The site on the DUF2170 domain-containing protein asked an antibody for two kinds of chemistry at once. A leucine-rich loop and nearby phenylalanines offered nonpolar surface to bury, while a neighbouring helix carried acidic side chains, which are costly to cover without polar or charged partners.

Target sequence: MSQTAWTVRTLKAALDDAPGRGADELTARVLEGAEPVLLVTMHWQGDLEIFVSVSDQQIAASTLLWPVDEQKDRHAFNEFLLKAQKLVPLSNFGISAVGERDYYELFGEISTTSPIEEILIELRTLAENAIDAASDLRASFVPAA

Starting antibody Fv: VH: QVQLQESGPGLVKPSETLSLTCTVSGFDASGSYVHWVRQAPGKGLEWLGVIIHDGSTVYNTPFTSRLTISVDTSKNQFSLKLSSVTAADTAVYYCARQRMLALKHWGQGTLVTVSS VL: EIVLTQSPDFQSVTPKEKVTITCRASQSVGRFFHWYQQKPDQSPKLLIKHATTLNSGIPSRFSGSGSGTDFTLTINSLEAEDAATYYCQQSLSHPITFGQGTKLEIK

Here is the predicted structure of the unmutated complex.
């Protein structure tokens, strides 16, 4: 399943025309800057925003979850996430700075030569995982009584 | 809407291979962890193994020599084969989808009886 | 492998009573711990995830507590429909293991 290496712009074009996607499933928009980034809005997952960057060998897809400073029992929770992430398919937990706040994030990494079908699976899986993380894990991480 | 459905022959002869299929809908097989769990009549739940998103597997120790779990992503199907069966392998077999480490979605289960 | 031991194995219960089921792990599993309900002739159903979080659609009379090695499932006001077998499960390490089950019956 070899592919010419994606750029942000060729990836946007491929997502726009991808076989097997729903017509209203997602939109992709290039955000210009020092390095361009693709903003993918997943409409079937509550308009979740995924930021996609492309380097020479790697596509990185990331979505923000919630601010770290809102999480109770932060040390225990972070250790839990580090242990749990290998058990979450196609996604990893991280912390990313956004302005003056740190956010938990969910992210994935895939080869720039991956077929568009695999990239769609990554985006869909990341979005579903993000929704489930917010519903299942965001609640207070409170020690047992 | 997530659904899992186990299917296969209900009766298998001793020493033969038990072969089951789990057909899934509402999620992509290639991005999922799917577990197989069985339950002998009147007994508790026994974990058999898991197949993860890249097709690699982890099997419970007693089954490592007899169990094969696989996925056909083009058909959204997971498969289980258990070789050299005995009466001790009589059970209801479940496939279950993992979400955030929990087994959130379960199939209805299929009874497999090992008998002459 | 991590052994989970439930108590009691069986309990005959009266509606509206508070019911407590415990599960002890042979080593710490932190919050990698879940509870399931299985009614007769049905598949298991996820009740509590990560020791304390109710799964979507589960009535608020169910609650879970604990971390590490000692975990508790509580039904605060038992309903007749809660007659079932309950299983604990750890997800920290393979092989994933279940407790032996606790069967609740209505008196």
């Amino acid at each position: 399943m070899s592919q010419t290496a994606w750029t942000v712009r060729t990836l946007k074009a491929a997502l726009d025309d991808a076989p097997g996607r729903g017509a209203d499933e997602l939109t992709a928009r290039v955000l210009e800057g020092a390095e361009p980034v693709l903003l993918v809005t997943m409409h079937w997952q509550g308009d979740l925003e995924i930021f996609v960057s492309v380097s020479d060998q790697q596509i990185a897809a990331s979505t923000l979850l919630w601010p770290v400073d809102e999480q109770k029992d932060r040390h225990a929770f972070n250790e839990f996430l580090l242990k749990a992430q290998k058990l979450v398919p196609l996604s990893n937990f991280g912390i990313s700075a956004v302005g003056e706040r740190d956010y938990y994030e969910l992210f994935g990494e895939i080869s720039t030569t991956s077929p568009i079908e695999e990239i769609l699976i990554e985006l869909r899986t990341l979005a579903e995982n993000a929704i489930d993380a917010a519903s299942d894990l965001r609640a207070s991480f409170v020690p047992a009584a | 809407q997530v659904q899992l459905q186990e299917s296969g022959p209900g009766l298998v002869k001793p020493s033969e291979t038990l072969s089951l299929t789990c057909t899934v809908s509402g999620f992509d097989a290639s991005g999922s962890y799917v577990h197989w769990v069985r339950q002998a009549p009147g007994k508790g739940l026994e974990w058999l193994g898991v197949i993860i998103h890249d097709g690699s597997t982890v099997y419970n120790t007693p089954f490592t020599s007899r169990l094969t779990i696989s996925v056909d992503t083009s058909k959204n199907q997971f498969s289980l084969k258990l070789s050299s069966v005995t009466a001790a392998d009589t059970a209801v077999y479940y496939c279950a989808r993992q979400r955030m480490l929990a087994l959130k979605h379960w199939g209805q289960g299929t009874l497999v009886t090992v008998s002459s | 492998e991590i052994v989970l031991t439930q108590s009691p194995d069986f309990q005959s219960v009266t509606p509206k009573e508070k019911v407590t089921i415990t599960c002890r792990a042979s080593q710490s599993v932190g919050r990698f711990f879940h509870w399931y309900q299985q009614k007769p002739d049905q598949s298991p159903k996820l009740l509590i995830k990560h020791a304390t979080t109710l799964n979507s659609g589960i009535p608020s009379r169910f609650s879970g507590s604990g971390s590490g090695t000692d975990f508790t499932l509580t039904i605060n006001s038992l309903e007749a429909e809660d007659a079932a077998t309950y299983y604990c499960q750890q997800s920290l390490s393979h092989p994933i293991t279940f407790g032996q089950g606790t069967k609740l019956e209505i008196k």

Every statement about binding here comes from prediction, with structures and outcomes alike computed rather than measured. Numbering is sequential along each chain. Antibody residues are marked heavy or light, and unmarked residues belong to the target.

The first variant made the framework swap light K49G. Light Lys49 had rested against the target's Asp136 and formed a salt bridge with it. In the modelled complex, this was an affinity-enhancing change, and the variant became the running best. The glycine made no lasting contact, but heavy Lys104 took over the pairing with Asp136, heavy Met100 reached Leu137, and light Thr52 hydrogen-bonded to the backbone of Ser140. Removing a long side chain may have let its neighbours settle against the helix in this setting.

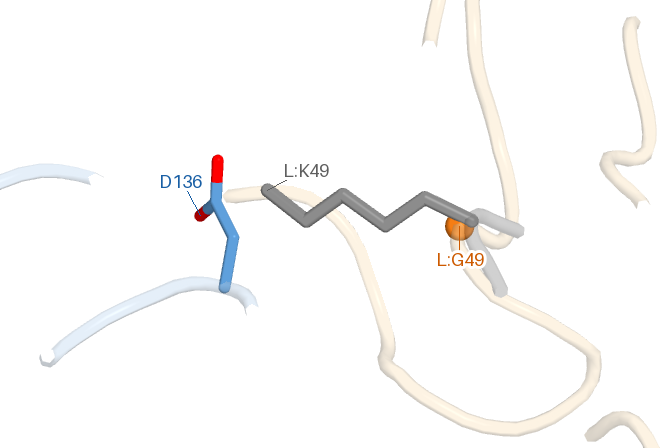
Light K49G is shown near Asp136, with the old side chain gray, the new one orange and the target blue. Each close-up shows one of several predicted models, with close polar atoms joined by dashes; a bond that most other predictions lack is treated as absent in the text.

The next swap was heavy M100L, in CDR-H3, where the methionine lay against Val88, Asn129, Asp132, Ala133, Asp136 and Leu137. By the model's reckoning, this variant was a far weaker binder than the running best, and it was set aside. Leucine no longer touched Asn129 or Asp136. Light Thr52 also lost its hydrogen bond, while light Thr53 gained one to the backbone of Asp136. A shorter, branched side chain may have fitted this particular arrangement of the interface less well.

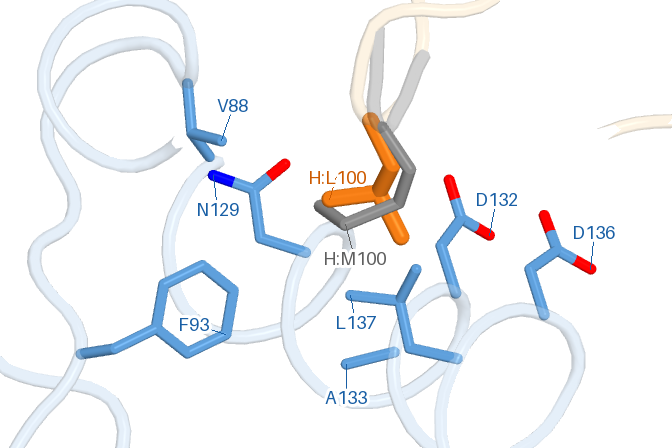
Heavy M100L is shown among Val88, Asn129, Asp132, Ala133, Asp136 and Leu137.

Heavy M100R was then paired with light R31M. Heavy Met100 spanned the target's loop and acidic helix, while light Arg31, in CDR-L1, touched Phe141 and hydrogen-bonded to the backbone of Ser140. The predicted result for binding was a large loss relative to the running best, so neither swap was kept. The complex could not be placed reliably, leaving no new contacts to interpret. Burying a charge near Val88 and Leu137 could have been costly, but either swap might have been responsible.

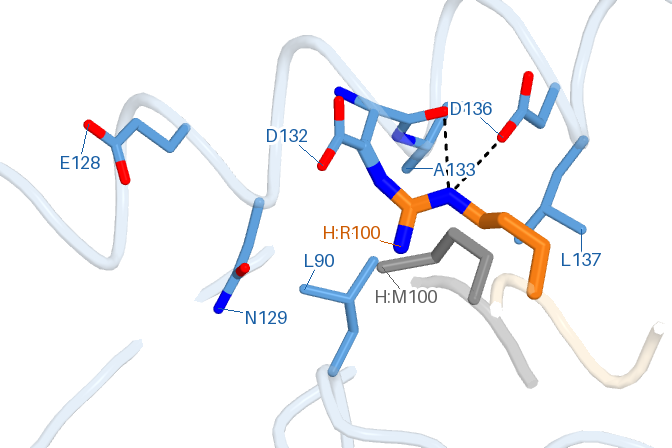
Heavy M100R is shown with Leu90, Glu128, Asn129, Asp132, Ala133, Asp136 and Leu137.

Light I96F changed a CDR-L3 isoleucine that had no persistent contact with the target. Computed affinity was roughly maintained, and the running best stood. The phenylalanine found no partner either, which suggests that the extra bulk lay too far from the target to matter.

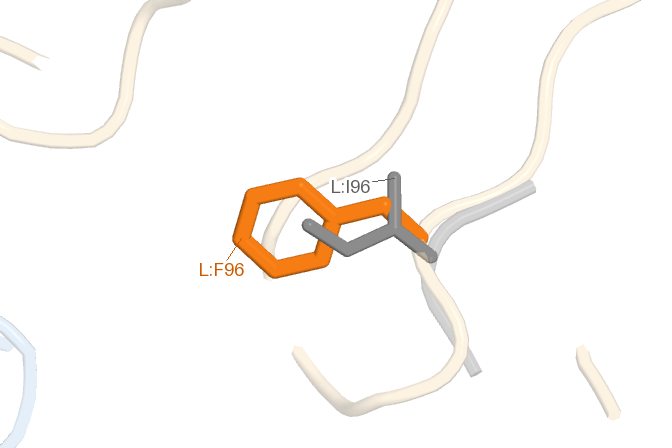
Light I96F is shown with no target residue close enough to be drawn.

Another variant combined heavy Y33M with light R31K. Heavy Tyr33, in CDR-H1, lay against Leu87 and Pro89 and hydrogen-bonded to the backbone of Lys86, while light Arg31 engaged Ser140 and Phe141. This variant was a keeper, predicted to bind better, and became the running best. Heavy Met33 preserved the nonpolar contacts without the hydrogen bond, light Lys31 did what the arginine had done, and light Thr53 gained a hydrogen bond to Ser140. That bond may have helped, but the gain could not be assigned to either swap.

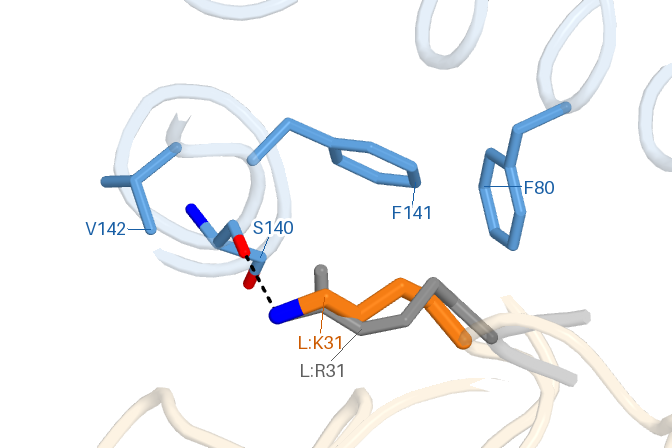
Light R31K is shown beside Phe80, Ser140, Phe141 and Val142.

Heavy S30A, heavy I52V and light H94F came together. Heavy Ser30 in CDR-H1 only grazed Ile121, heavy Ile52 in CDR-H2 brushed Leu87, and light His94 in CDR-L3 had no stable contact. Per the model, the combination probably enhanced recognition of the target, and all three swaps were carried forward. Heavy Ala30 remained marginal and heavy Val52 fell out of contact, but light Phe94 now leaned on Leu87. An aromatic ring covering that leucine is a plausible source of the gain, although it was not tested alone.

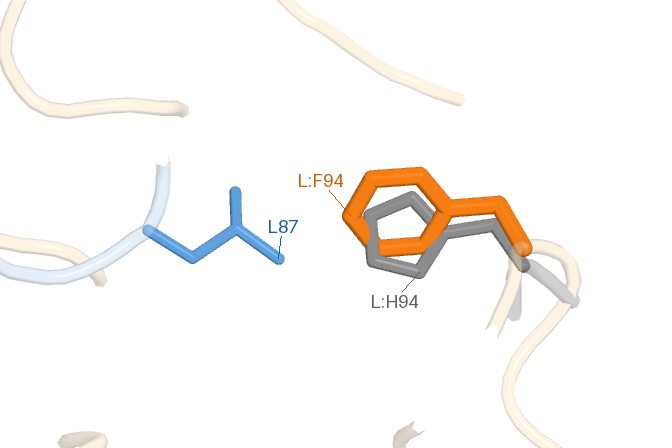
Light H94F is shown next to Leu87.

Heavy M100L was tried again on this new background, where the methionine still touched Val88 and the helix from Asn129 to Leu137. In the predicted complex it was an affinity-neutral change, and methionine stayed. Leucine again gave up Asn129 and Asp136, so its own contacts did not explain why the earlier penalty had vanished. The cost of a swap can evidently depend on the rest of the design.

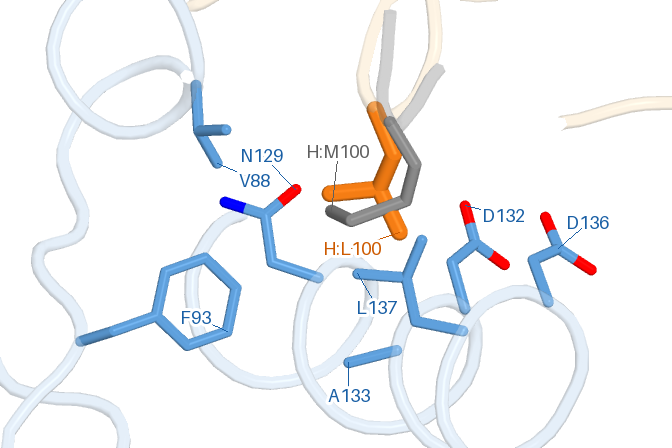
Heavy M100L is shown with Val88, Phe93, Asn129, Asp132, Ala133, Asp136 and Leu137.

The following variant joined heavy M100L to heavy V52F and light G49K. Heavy Met100 held its usual contacts, heavy Val52 had none that lasted, and light Gly49 just reached Ser140. The model judged it about as good a binder as the running best, which was retained. Heavy Phe52 met Leu87, and heavy Leu100 behaved as before. Light Lys49 reclaimed Asp136, while heavy Lys104 lost that salt bridge and light Thr53 lost its bond to Ser140. The two lysines appeared to compete for one carboxylate, and gains and losses may have cancelled.

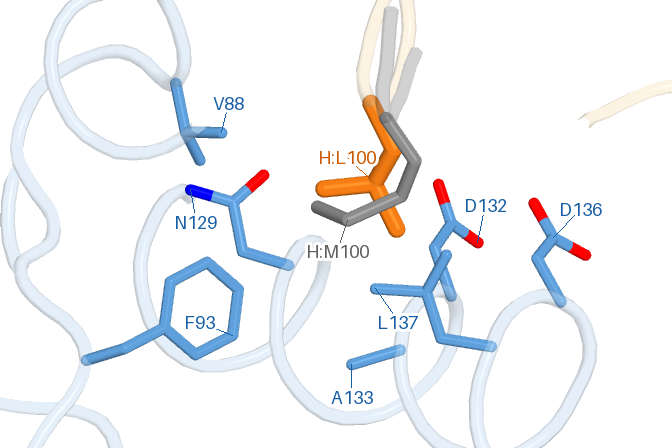
Heavy M100L is shown surrounded by Val88, Asn129, Asp132, Ala133, Asp136 and Leu137.

Heavy M33T, light H50Q and light F94M were tested as a set. Heavy Met33 covered Leu87 and Pro89, and light Phe94 also touched Leu87. Light His50, in CDR-L2, sat against Phe80 and Leu137 and hydrogen-bonded to the backbone of Asp136. Predicted binding showed a large loss relative to the running best, and the set was discarded. Neither heavy Thr33 nor light Met94 held on to the target. Light Gln50 touched Leu137 and Ser140 but lost Phe80 and the hydrogen bond. Elsewhere, heavy Leu101 picked up Phe80 and heavy Asp28 slipped off Ile121. Thinning several nonpolar contacts at once probably did the damage.

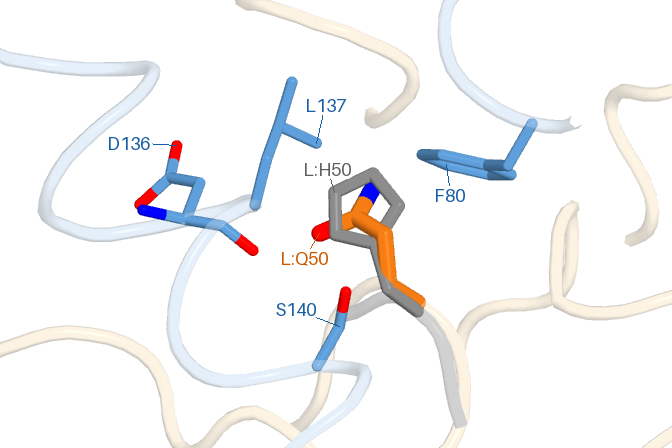
Light H50Q is shown with Phe80, Asp136, Leu137 and Ser140.

Next came heavy A30G with light T53V. Heavy Ala30 skimmed Ile121, while light Thr53, in CDR-L2, touched Asp136 and hydrogen-bonded to Ser140. Modelled affinity held about level with the running best, and the pair was not adopted. Heavy Gly30 made only glancing contact with Leu90 and Ile121, and light Val53 lay against Asp136, Ala139 and Ser140. Valine has threonine's shape without its hydroxyl, so added packing may have offset the missing bond.

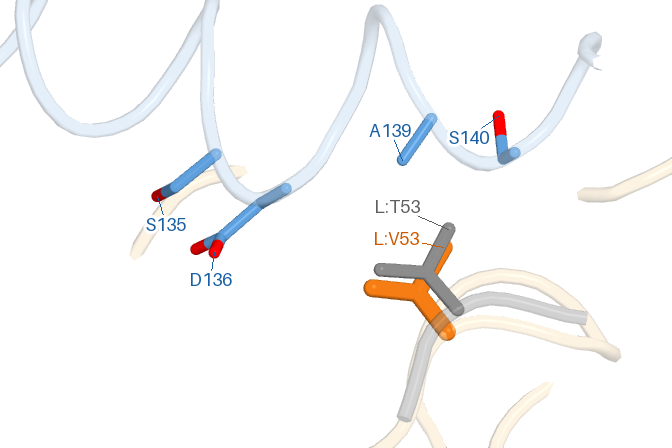
Light T53V is shown beside Ser135, Asp136, Ala139 and Ser140.

Heavy D28S was combined with two reversions, heavy M33Y and light K31R. Heavy Asp28, in CDR-H1, touched Ile121 and formed a salt bridge with Arg124. Heavy Met33 covered Leu87 and Pro89, and light Lys31 by now touched Phe80 as well as Phe141 and the Ser140 backbone. This variant was one to drop, expected to bind worse. Heavy Ser28 lost both partners, heavy Tyr33 regained its bond to the Lys86 backbone, and light Arg31 missed Phe80. The broken salt bridge is a likely contributor, but undoing an earlier favourable pair could also explain the decline.

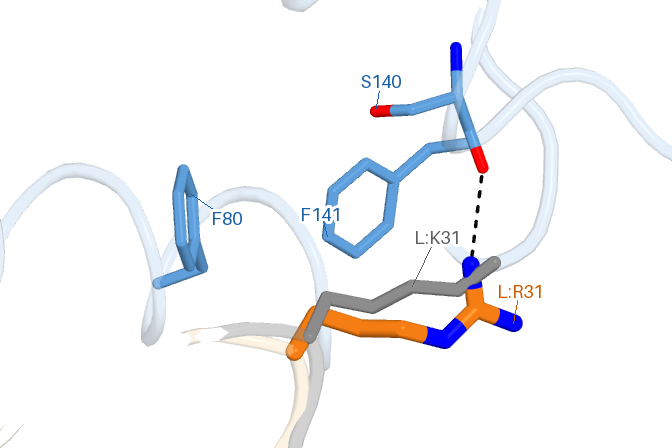
Light K31R is shown near Phe80, Ser140 and Phe141.

Another set comprised heavy L101A, light H50F and light T53N. Heavy Leu101, in CDR-H3, rested on Ala84 and Leu87. Light His50 engaged Phe80, Leu137 and the Asp136 backbone, and light Thr53 met Asp136 and Ser140. According to the model, these swaps probably impaired recognition severely, and none was kept. Heavy Ala101 no longer reached Ala84, and light Phe50 kept the packing but could not form the hydrogen bond. Light Asn53 bonded to the backbones of Ser135 and Asp136, while Leu87 exchanged light Phe94 for light Phe32. The new polar bonds apparently did not repay the losses, though no single swap could be blamed.

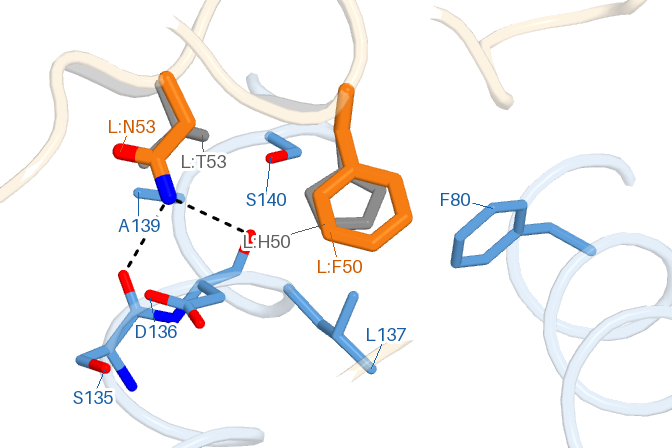
Light T53N and light H50F are shown with Phe80, Ser135, Asp136, Leu137, Ala139 and Ser140.

Heavy G31M placed a long side chain in CDR-H1, where the glycine had only brushed Pro89 and Leu90. In the computed complex this was a strongly affinity-reducing change, so glycine remained. Heavy Met31 lay against Leu90 and Ile121, but heavy Asp28 lost both Ile121 and its salt bridge to Arg124. The added bulk, or the loss of glycine's backbone freedom, probably displaced that neighbour.

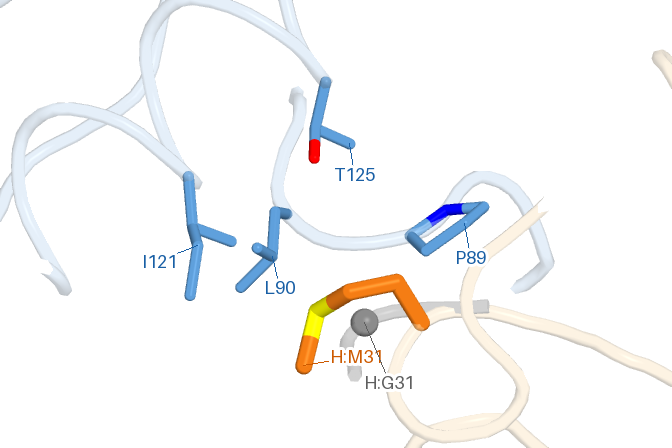
Heavy G31M is shown among Pro89, Leu90, Ile121 and Thr125.

Heavy D28S and heavy M33Y were also tried with heavy H53Y. Heavy Asp28 held Ile121 and Arg124, heavy Met33 covered Leu87 and Pro89, and heavy His53, in CDR-H2, touched Pro89. The prediction for binding was a loss relative to the running best, which stayed in place. Heavy Tyr53 added Leu90 and heavy Tyr33 bonded to the Lys86 backbone, but heavy Ser28 again lost hold of the target. This fitted a role for the Arg124 salt bridge, although heavy D28S was never separated from heavy M33Y.

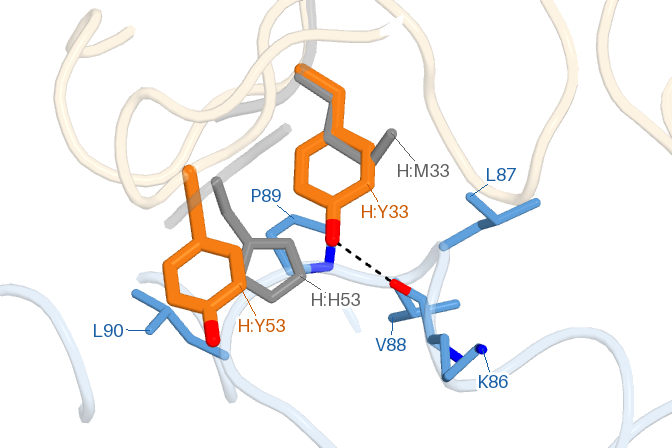
Heavy M33Y and heavy H53Y are shown along Lys86, Leu87, Val88, Pro89 and Leu90.

Heavy M33N, on its own, replaced the methionine that covered Leu87 and Pro89. By the model's estimate, the variant bound about as well as the running best, and it was not taken up. Heavy Asn33 traded the packing for a hydrogen bond to the Leu87 backbone, while heavy Val52 reached Leu87 and heavy His53 bonded to the Lys86 backbone. The target loop seemed to accept polar partners for its backbone in place of some nonpolar cover.

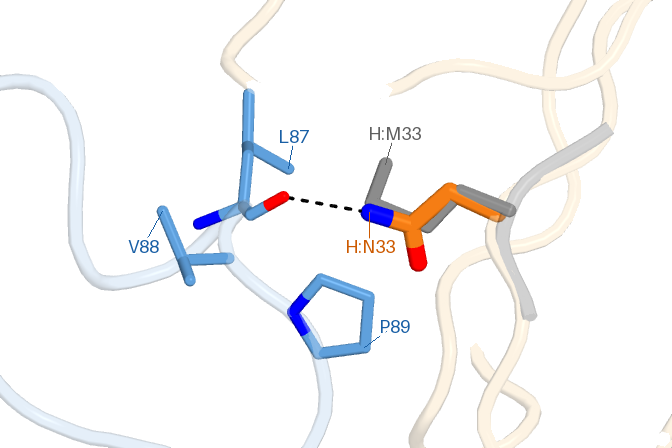
Heavy M33N is shown beside Leu87, Val88 and Pro89.

The best design overall was the sixth variant, carrying heavy S30A, Y33M and I52V together with light R31K, K49G and H94F. It was predicted to bind far better than the starting antibody, and its interface was modelled with confidence.

Final design: VH: QVQLQESGPGLVKPSETLSLTCTVSGFDAAGSMVHWVRQAPGKGLEWLGVIVHDGSTVYNTPFTSRLTISVDTSKNQFSLKLSSVTAADTAVYYCARQRMLALKHWGQGTLVTVSS VL: EIVLTQSPDFQSVTPKEKVTITCRASQSVGKFFHWYQQKPDQSPKLLIGHATTLNSGIPSRFSGSGSGTDFTLTINSLEAEDAATYYCQQSLSFPITFGQGTKLEIK

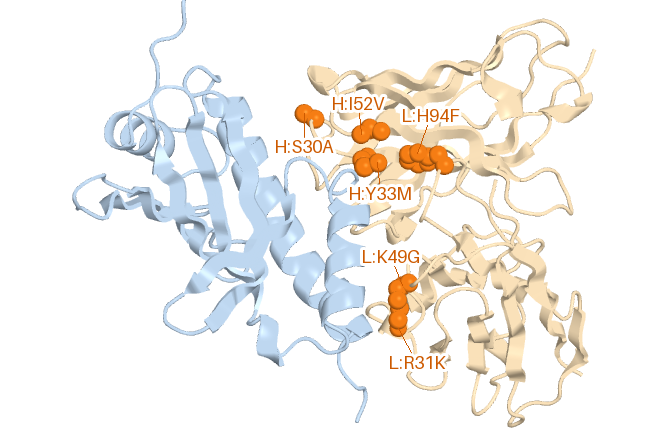
The whole final complex is shown with the target pale blue, the binder pale orange and the side chains that differ from the start as orange spheres.

For this target, the predictions favored a nonpolar centre flanked by matched charges. At the centre, heavy Met100 reached from Val88 to the acidic helix. Methionine was the safest choice there, since leucine was tolerated only in some backgrounds and arginine appeared in a much poorer variant. Heavy Arg97, Arg99 and Lys104 supplied positive partners for the target's Glu128, Asp132 and Asp136, though none was varied. At one edge, the predictions favored an acid at heavy 28 facing Arg124, with glycine at heavy 31 leaving it room.

Around Leu87, the favored design used leucine at heavy 101 and an aromatic ring at light 94, while heavy 33 could either pack as methionine or hydrogen-bond as asparagine. Light Lys31, Phe32 and His50 covered the target's Phe80, with the histidine offering both a ring and a hydrogen bond. Glycine was preferred at light 49 when tested alone, and heavy 30, light 53 and light 96 tolerated modest changes. The predictions argued against adding bulk at heavy 31, giving up the Arg124 salt bridge, or trimming several contacts around Leu87 and Phe80 at once.